A nanobody against the N-terminal domain of RsbU

The starting design is a 120-residue nanobody that sits with all three CDR loops against a largely helical face of its target, a bacterial protein containing the N-terminal domain of the phosphoserine phosphatase RsbU. Nothing here is measured: structures and outcomes alike are computed predictions.

Target: MEKTGLCYEYVDLLRDYLESPEELDLYNASLLGKEFIRKGIGPEDIIEMHYKSIRKIFEEICPADEKDAFLKSFRILLEVMMAYGMAYKHYLDSVVPGSGR

Starting design: QVQLQESGGGLVQAGGSLRLSCAASGSTSGINAMGWYRQAPGKEREFVAGILDIGFTDYADSVKGRFTISRDNDTVYLQMNSLKPEDTAVYYCAAAVRVRRRGREYEDYWGQGTQVTVSS

Folding the sequences together gives this model.
Amino acid sequence: MEKTGLCYEYVDLLRDYLESPEELDLYNASLLGKEFIRKGIGPEDIIEMHYKSIRKIFEEICPADEKDAFLKSFRILLEVMMAYGMAYKHYLDSVVPGSGR
Amino acid sequence: QVQLQESGGGLVQAGGSLRLSCAASGSTSGINAMGWYRQAPGKEREFVAGILDIGFTDYADSVKGRFTISRDNDTVYLQMNSLKPEDTAVYYCAAAVRVRRRGREYEDYWGQGTQVTVSS
């Protein structure tokens, strides 16, 4: 599976949210979190990509309120990782036959 | 609309080097990523290297340390060193362009391909 495609989707999502936060951005973050687990991309790769992305984006936009910009970027990461965790739990429930029922 | 034109392919002996170029034209301001794929006879097209508009690069494991992708405006380069016969393939340039703001759809554009042949 090619990582480049999911990488630029994540970068664009960060740019969208930092420019003008919208609920659609959070929804798209959740969809991306599910795609990451489905494509076998681990949390360590997502976090590294997030770090590299915000370093570069902040150089590009030079945000006037750095605290606000950081919290916005973190909000996207949080949404992705929450969706990742829920999807992982769903996989565990589906591959572990009804033991304990 | 984005048009991609590859160049720089050819015949080279094993251990040699080649540099591929891909010039993008048309509506290039929206290109999020450019990259190289290759297809050997009888095999599926595979990813080789990619570069994002923010400068982030990625490589297939089989070419790491030997190939280097770089970008200058709308032209992307692939420096291929220490070439092996198994690198023989048609190399395709690709670009990804976002279809709409806040959308998750990306349109892929492909070049016509350039032949790289590595003789032993």
């Amino acid at each position: 599976m090619e990582k480049t495609g999911l990488c630029y989707e994540y970068v664009d999502l960060l740019r969208d949210y930092l420019e003008s936060p919208e609920e659609l951005d959070l929804y798209n973050a959740s969809l991306l979190g599910k795609e990451f687990i489905r494509k076998g991309i681990g949390p360590e790769d997502i976090i590294e990509m997030h770090y590299k992305s915000i370093r570069k984006i902040f150089e590009e936009i030079c945000p006037a309120d750095e605290k606000d910009a950081f919290l916005k970027s973190f909000r996207i990461l949080l949404e992705v990782m929450m969706a990742y965790g829920m999807a992982y739990k769903h996989y565990l429930d589906s591959v572990v036959p009804g033991s304990g029922r | 609309q984005v048009q991609l034109q590859e160049s720089g392919g050819g015949l080279v002996q094993a251990g040699g080097s080649l540099r591929l170029s891909c010039a993008a034209s048309g509506s290039t301001s929206g290109i999020n990523a450019m990259g190289w794929y290759r297809q050997a006879p009888g095999k599926e097209r595979e990813f080789v290297a990619g570069i994002l508009d923010i400068g982030f690069t990625d490589y297939a494991d089989s070419v790491k340390g030997r190939f280097t992708i770089s970008r200058d405006n709308d032209t992307v380069y692939l420096q291929m060193n220490s070439l092996k016969p198994e690198d023989t393939a048609v190399y395709y340039c690709a670009a990804a362009v976002r279809v709409r703001r806040r959308g998750r759809e990306y349109e892929d554009y492909w070049g016509q391909g350039t032949q790289v042949t590595v003789s032993s």

Numbering is sequential along each chain and follows no antibody scheme. The target's Tyr8 lies at the centre of the site, surrounded by the binder's Asn32, Ala33, Leu52, Ala96 and Tyr106. On one side, the arginines of CDR3 reach over an acidic stretch of the target running from Glu9 to Asp25. On the other, CDR2 rests against the target's Val11, Lys52 and Lys56 and pairs with its Arg15.

The first mutant has proline in place of Arg98 and arginine in place of Tyr106, both in CDR3. Arg98 lies against the target's Asp12 and forms a salt bridge with Asp16, while Tyr106 touches Tyr8 and Glu9 and hydrogen-bonds to Asp12. The mutant is expected to be a much weaker binder than the starting design. It has no reliably predicted pose, but proline removes a positive charge and restricts the backbone, and either mutation could disturb the hold around Asp12.

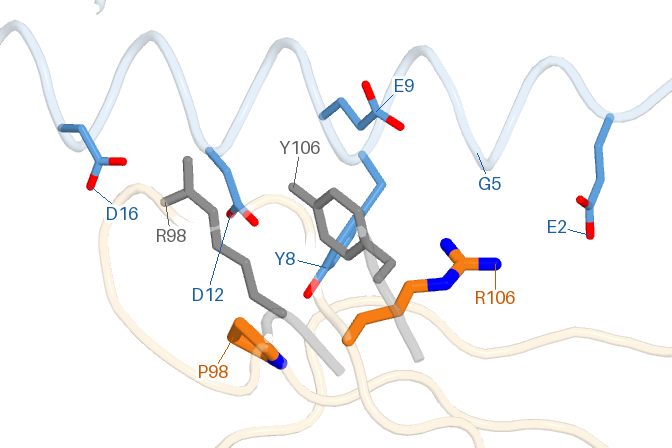
Arginine in place of Tyr106 and proline in place of Arg98, with old side chains gray, new ones orange, and target residues including Tyr8, Asp12 and Asp16 blue. The close-ups each come from a single predicted structure, whose polar contacts are dashed; some don't hold up in repeat predictions, and the text doesn't count them.

Next come valine in place of Ile54, which touches the target's Val11 and Lys56 from CDR2, and phenylalanine in place of Tyr106, a hydrogen-bond partner of target Asp12. Weaker binding is expected than for the starting design. The new contacts are uncertain. Phenylalanine keeps the ring but lacks the hydroxyl, so the lost hydrogen bond is a plausible cause.

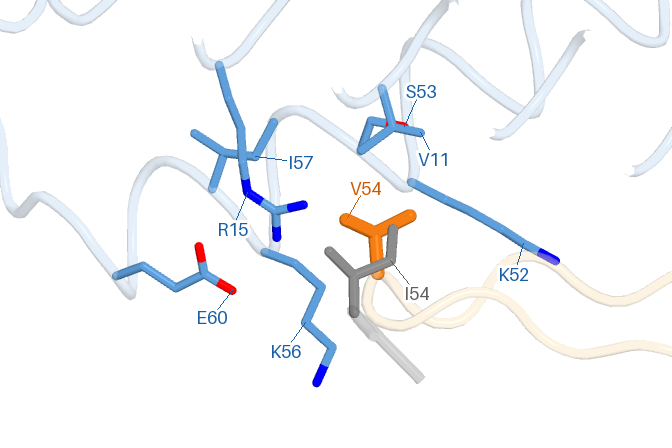
Valine in place of Ile54, near target Val11, Ser53 and Lys56.

Another mutant puts glutamate in place of Phe56, which leans on the target's Lys52, and leucine in place of Arg98, the partner of target Asp16. This is expected to be a much weaker binder than the start, and its placement is unresolved. Both mutations make the binder more negative, which may suit this acidic site poorly.

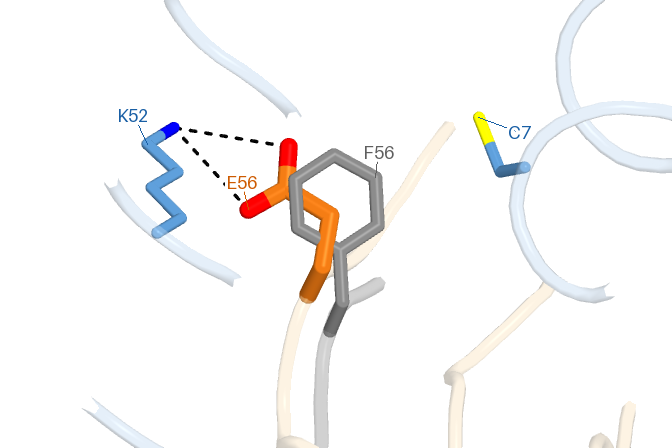
Glutamate in place of Phe56, beside target Cys7 and Lys52.

Within CDR2, asparagine goes in place of Gly50 and phenylalanine in place of Leu52. The glycine only grazes the target's Thr4, whereas the leucine sits against Cys7 and Tyr8. The prediction is for a weaker binder than the start, without a dependable pose. Both residues grow, and there may be too little room for them so near the centre of the site.

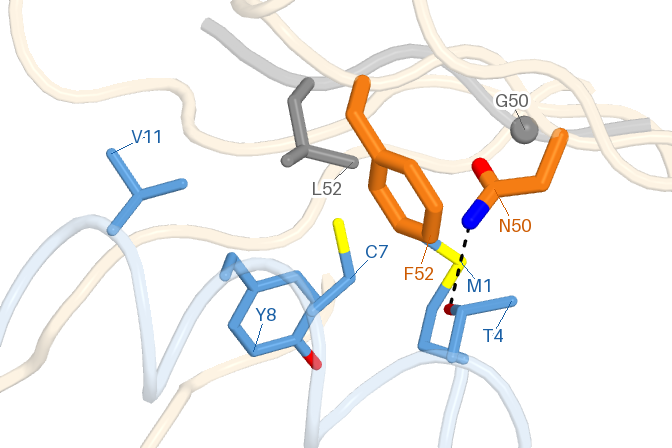
Phenylalanine in place of Leu52 and asparagine in place of Gly50, near target Thr4, Cys7 and Tyr8.

Lysine in place of Asp53 is paired with threonine in place of Arg98. The original residues form salt bridges with the target's Arg15 and Asp16, respectively. Binding is expected to be much weaker than for the starting design. No contacts can be assigned with confidence, but neither replacement can keep its salt bridge, and the lysine might be repelled by Arg15.

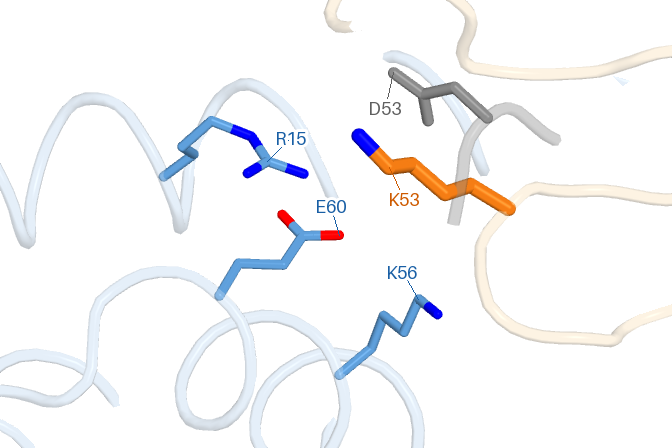
Lysine in place of Asp53, with target Arg15, Lys56 and Glu60.

Valine in place of Ile54 returns, now with serine in place of Arg101. The isoleucine touches the target's Val11 and Lys56, and the arginine pairs with Glu19. This mutant is expected to be a stronger binder and becomes the best design so far, with both mutations carried forward. Val54 keeps the old contacts and adds target Ser53, while Ser101 makes no lasting contact. The binder's Phe56 gains target Glu48 and Met49, and its Arg98 gains a salt bridge to Asp12, though its Arg104 leaves Asn28. The Glu19 bridge appears dispensable, and the gain may come from a small resettling of the interface.

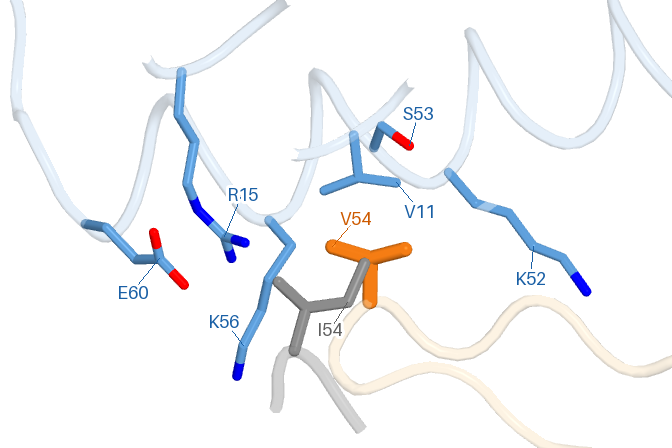
Valine in place of Ile54, among target Val11, Ser53 and Lys56.

On that design, methionine goes in place of Ala33, which touches the target's Tyr8, and lysine in place of Arg98, which bridges Asp12 and Asp16. A much weaker binder is expected, with no trustworthy pose. Methionine may crowd Tyr8, or lysine may fail to span two aspartates as arginine's broad guanidinium group does.

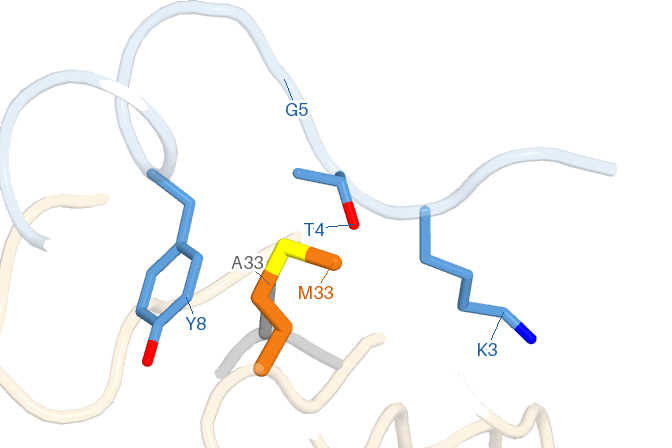
Methionine in place of Ala33, near target Thr4, Gly5 and Tyr8.

The next mutant has lysine in place of Arg102 and phenylalanine in place of Tyr106. Arg102 contacts the target's Asp16 and Ser20 and pairs with Glu22 and Asp25; Tyr106 hydrogen-bonds to Asp12. It is expected to be a much weaker binder than the best design so far, and its contacts are unclear. Both mutants with Phe106 fare poorly, which casts suspicion on the missing hydroxyl without isolating it.

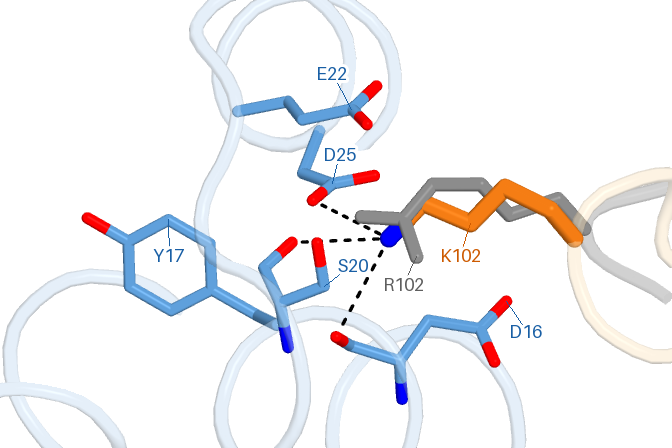
Lysine in place of Arg102, with target Asp16, Ser20, Glu22 and Asp25.

Arginine in place of Ala96 comes with leucine in place of Arg104. The alanine touches the target's Tyr8, and Arg104 pairs with Glu9. Predicted binding is about unchanged, and neither mutation is kept. Arg96 lies against Tyr8 and hydrogen-bonds to it, while Leu104 touches Glu9 and Asn28. The binder's Gly103 gains a backbone hydrogen bond to target Asp16, and its Tyr37 loses a bond to the backbone of Met1. Gains and losses may cancel, or both positions may simply be tolerant.

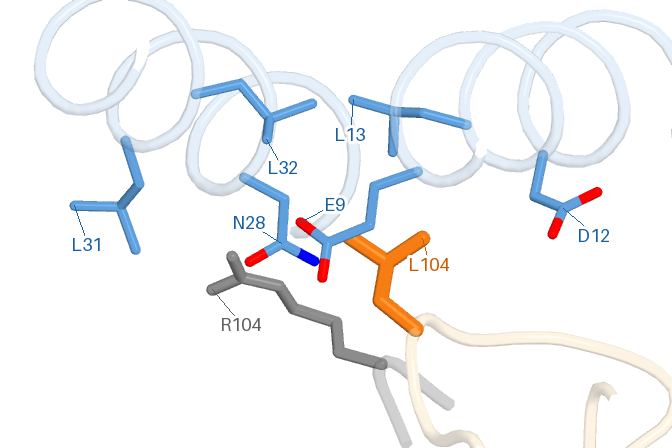
Leucine in place of Arg104, near target Glu9, Asn28 and Leu31.

Histidine then goes in place of Asp53, the partner of target Arg15, and glutamine in place of Arg102, the partner of target Glu22 and Asp25. The result is expected to be a much weaker binder than the best design so far. It cannot be placed reliably, but losing complementary charges in two loops at once is a possible explanation.

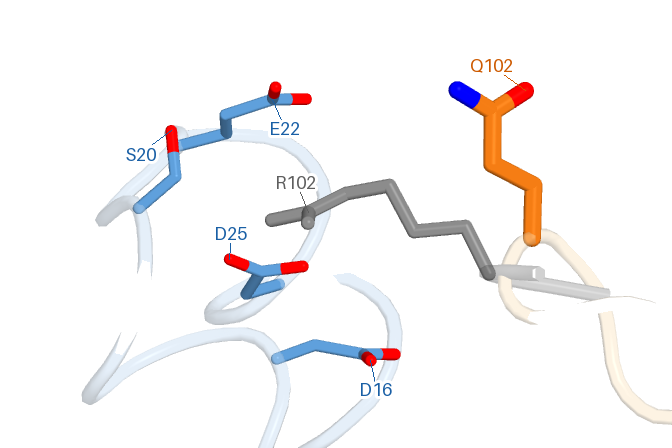
Glutamine in place of Arg102, laid onto the earlier design's pose near target Asp16, Glu22 and Asp25.

Another CDR2 mutant has aspartate in place of Val54 and lysine in place of Asp58. The valine sits against the target's Val11, Ser53 and Lys56, and Asp58 touches Lys3. Much weaker binding is expected, and the pose is uncertain. Burying a carboxylate beside Val11 is probably costly, and the new lysine could face a like charge at Lys3.

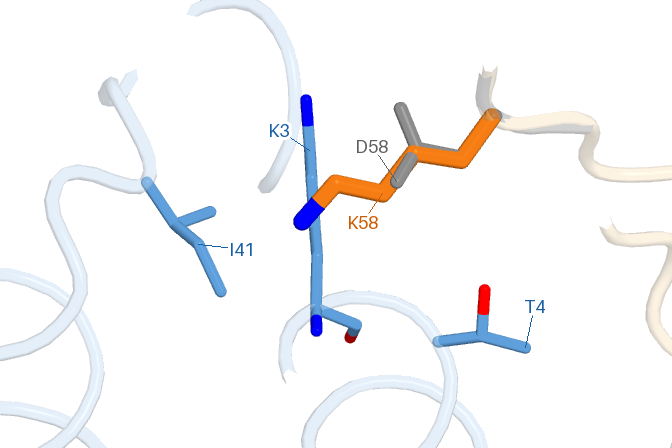
Lysine in place of Asp58, laid onto the earlier design's pose near target Lys3, Thr4 and Ile41.

Tyrosine in place of Phe56 is tried with valine in place of Ala96. Here the phenylalanine touches the target's Cys7, Glu48 and Met49, and the alanine touches Tyr8. The mutant is expected to be a stronger binder, so both mutations join the best design so far. Tyr56 lies against target Leu6, Glu48, Met49 and Lys52, and Val96 reaches Met1 as well as Tyr8. The binder's Ala33, Phe47 and Asp58 lose their contacts with Tyr8, Met1 and Lys3, respectively. Slightly larger side chains may fill the interface better, though the credit cannot be divided between them.

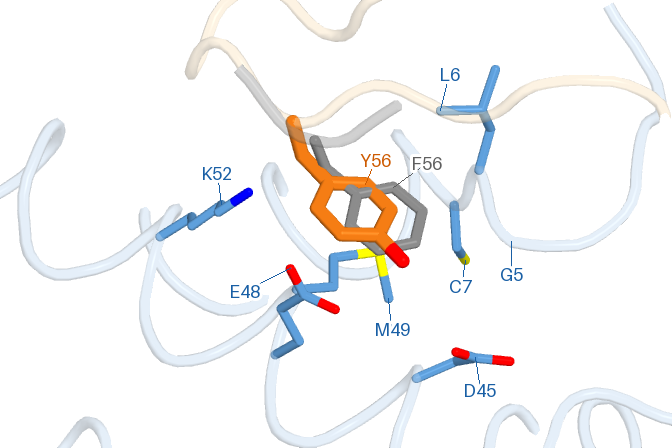
Tyrosine in place of Phe56, with target Leu6, Glu48, Met49 and Lys52.

In CDR3, arginine goes in place of Tyr106 and glutamate in place of Asp108. The tyrosine contacts the target's Tyr8, Glu9 and Asp12, and the aspartate hydrogen-bonds to the backbone of Met1. This is expected to be a weaker binder than the best design so far. Arg106 still touches Tyr8 and forms a salt bridge with Asp12 but loses Glu9, and Glu108 finds no stable partner. The new bridge apparently does not make up for the lost ring, the lost bond to Met1, or both.

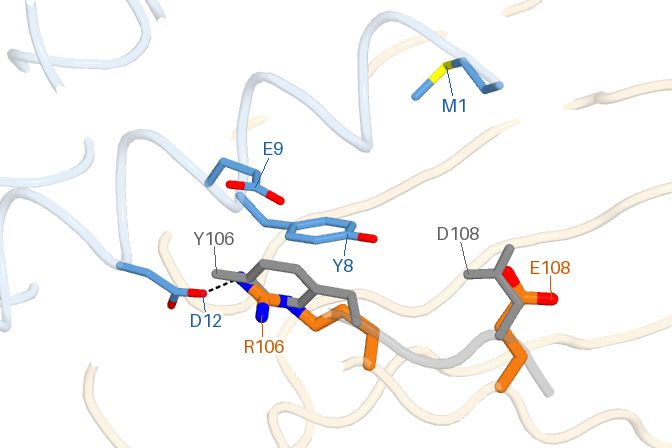
Arginine in place of Tyr106 and glutamate in place of Asp108, near target Met1, Tyr8, Glu9 and Asp12.

Tryptophan in place of Val54 accompanies asparagine in place of Arg102. The valine nestles among the target's Val11, Ser53 and Lys56, while the arginine reaches Asp16, Glu22 and Asp25. The expectation is a much weaker binder, with no settled pose. Tryptophan may be too bulky for its site, and asparagine may be too short to reach the acidic patch.

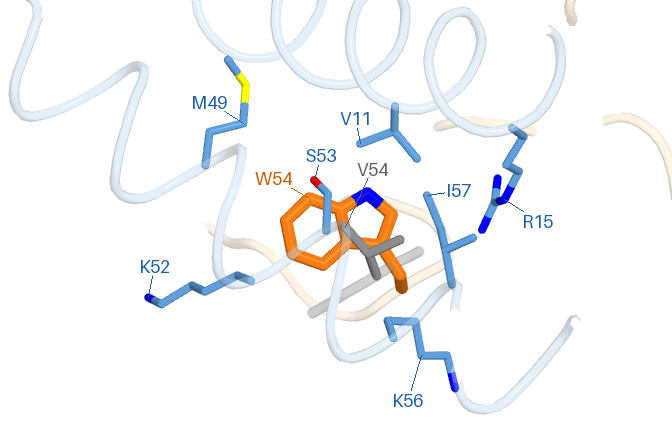
Tryptophan in place of Val54, among target Val11, Ser53 and Lys56.

Arginine in place of Asn32 is combined with lysine in place of Arg102. Asn32, in CDR1, touches the target's Tyr8 and hydrogen-bonds to Asp12; Arg102 holds Asp16, Glu22 and Asp25. A stronger binder is expected, and both mutations are carried forward. Arg32 keeps Tyr8 and forms a salt bridge with Asp12, despite lying near the target's positive Arg15. Lys102 retains only Asp16, and the binder's Arg104 trades its Glu9 bridge for a hydrogen bond to Asn28. The added charge at Asp12 may drive the gain. The bridges to Glu22 and Asp25 appear dispensable here, which suggests that earlier losses involving position 102 owe something to the accompanying mutations.

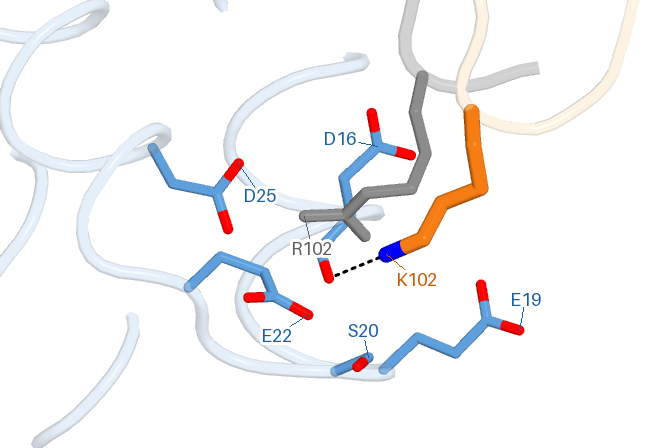
Lysine in place of Arg102, near target Asp16, Glu22 and Asp25.

Glycine goes in place of both Ala33 and Ala94. Each alanine only brushes the target's Met1, and Ala33 also grazes Tyr8. The mutant is expected to be a weaker binder than the best design so far. Neither glycine holds a contact, the binder's Phe47 and Leu52 lose target Leu6, and Leu52 also loses Met49. The alanines may therefore help support the binding surface in a way that flexible glycine cannot.

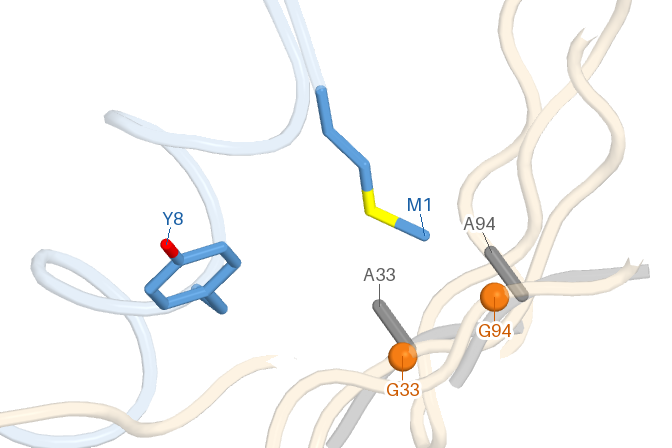
Glycine in place of Ala33 and of Ala94, with target Met1 and Tyr8.

The best design overall carries Arg32, Val54, Tyr56, Val96, Ser101 and Lys102. It is expected to be a much stronger binder than the starting design, and its interface is predicted with confidence.

Final design: QVQLQESGGGLVQAGGSLRLSCAASGSTSGIRAMGWYRQAPGKEREFVAGILDVGYTDYADSVKGRFTISRDNDTVYLQMNSLKPEDTAVYYCAAVVRVRSKGREYEDYWGQGTQVTVSS

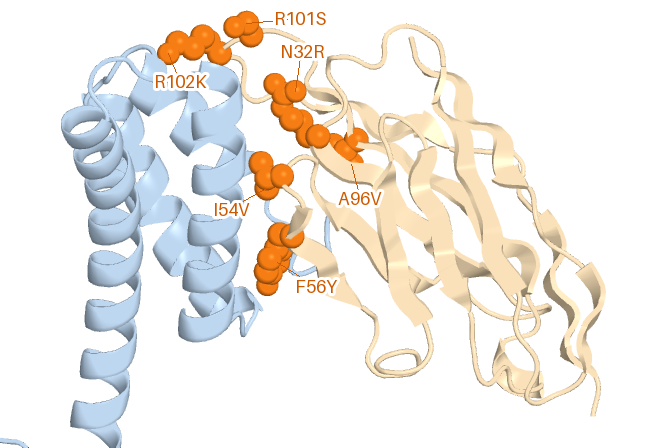
The whole final complex, with the target pale blue, the binder pale orange and side chains that differ from the start as orange spheres.

The predictions favor a binder that encloses the target's Tyr8 and offers positive charges and hydrogen bonds to its Asp12 and Asp16. On the binder, that means arginine at 32 and 98, tyrosine with its hydroxyl at 106, and a long basic side chain at 102. In CDR2 they favor leucine at 52, aspartate at 53 opposite target Arg15, a compact hydrophobic residue at 54, and an aromatic ring at 56 against target Glu48 and Met49. The binder's Tyr37, Phe47, Asp58 and Val96 cover the target's N-terminal segment.

Binder positions 96, 101 and 104 look more forgiving, and the outlying salt bridges to target Glu9, Glu19, Glu22 and Asp25 seem optional. Because every mutant carries two mutations, the case for any one position is an inference. With that limit, the predictions argue against replacing Arg98, Tyr106 or Asp53, adding bulk at 33, 50 or 52, putting an acidic or very large residue at 54, and trimming the alanines at 33 and 94 to glycine.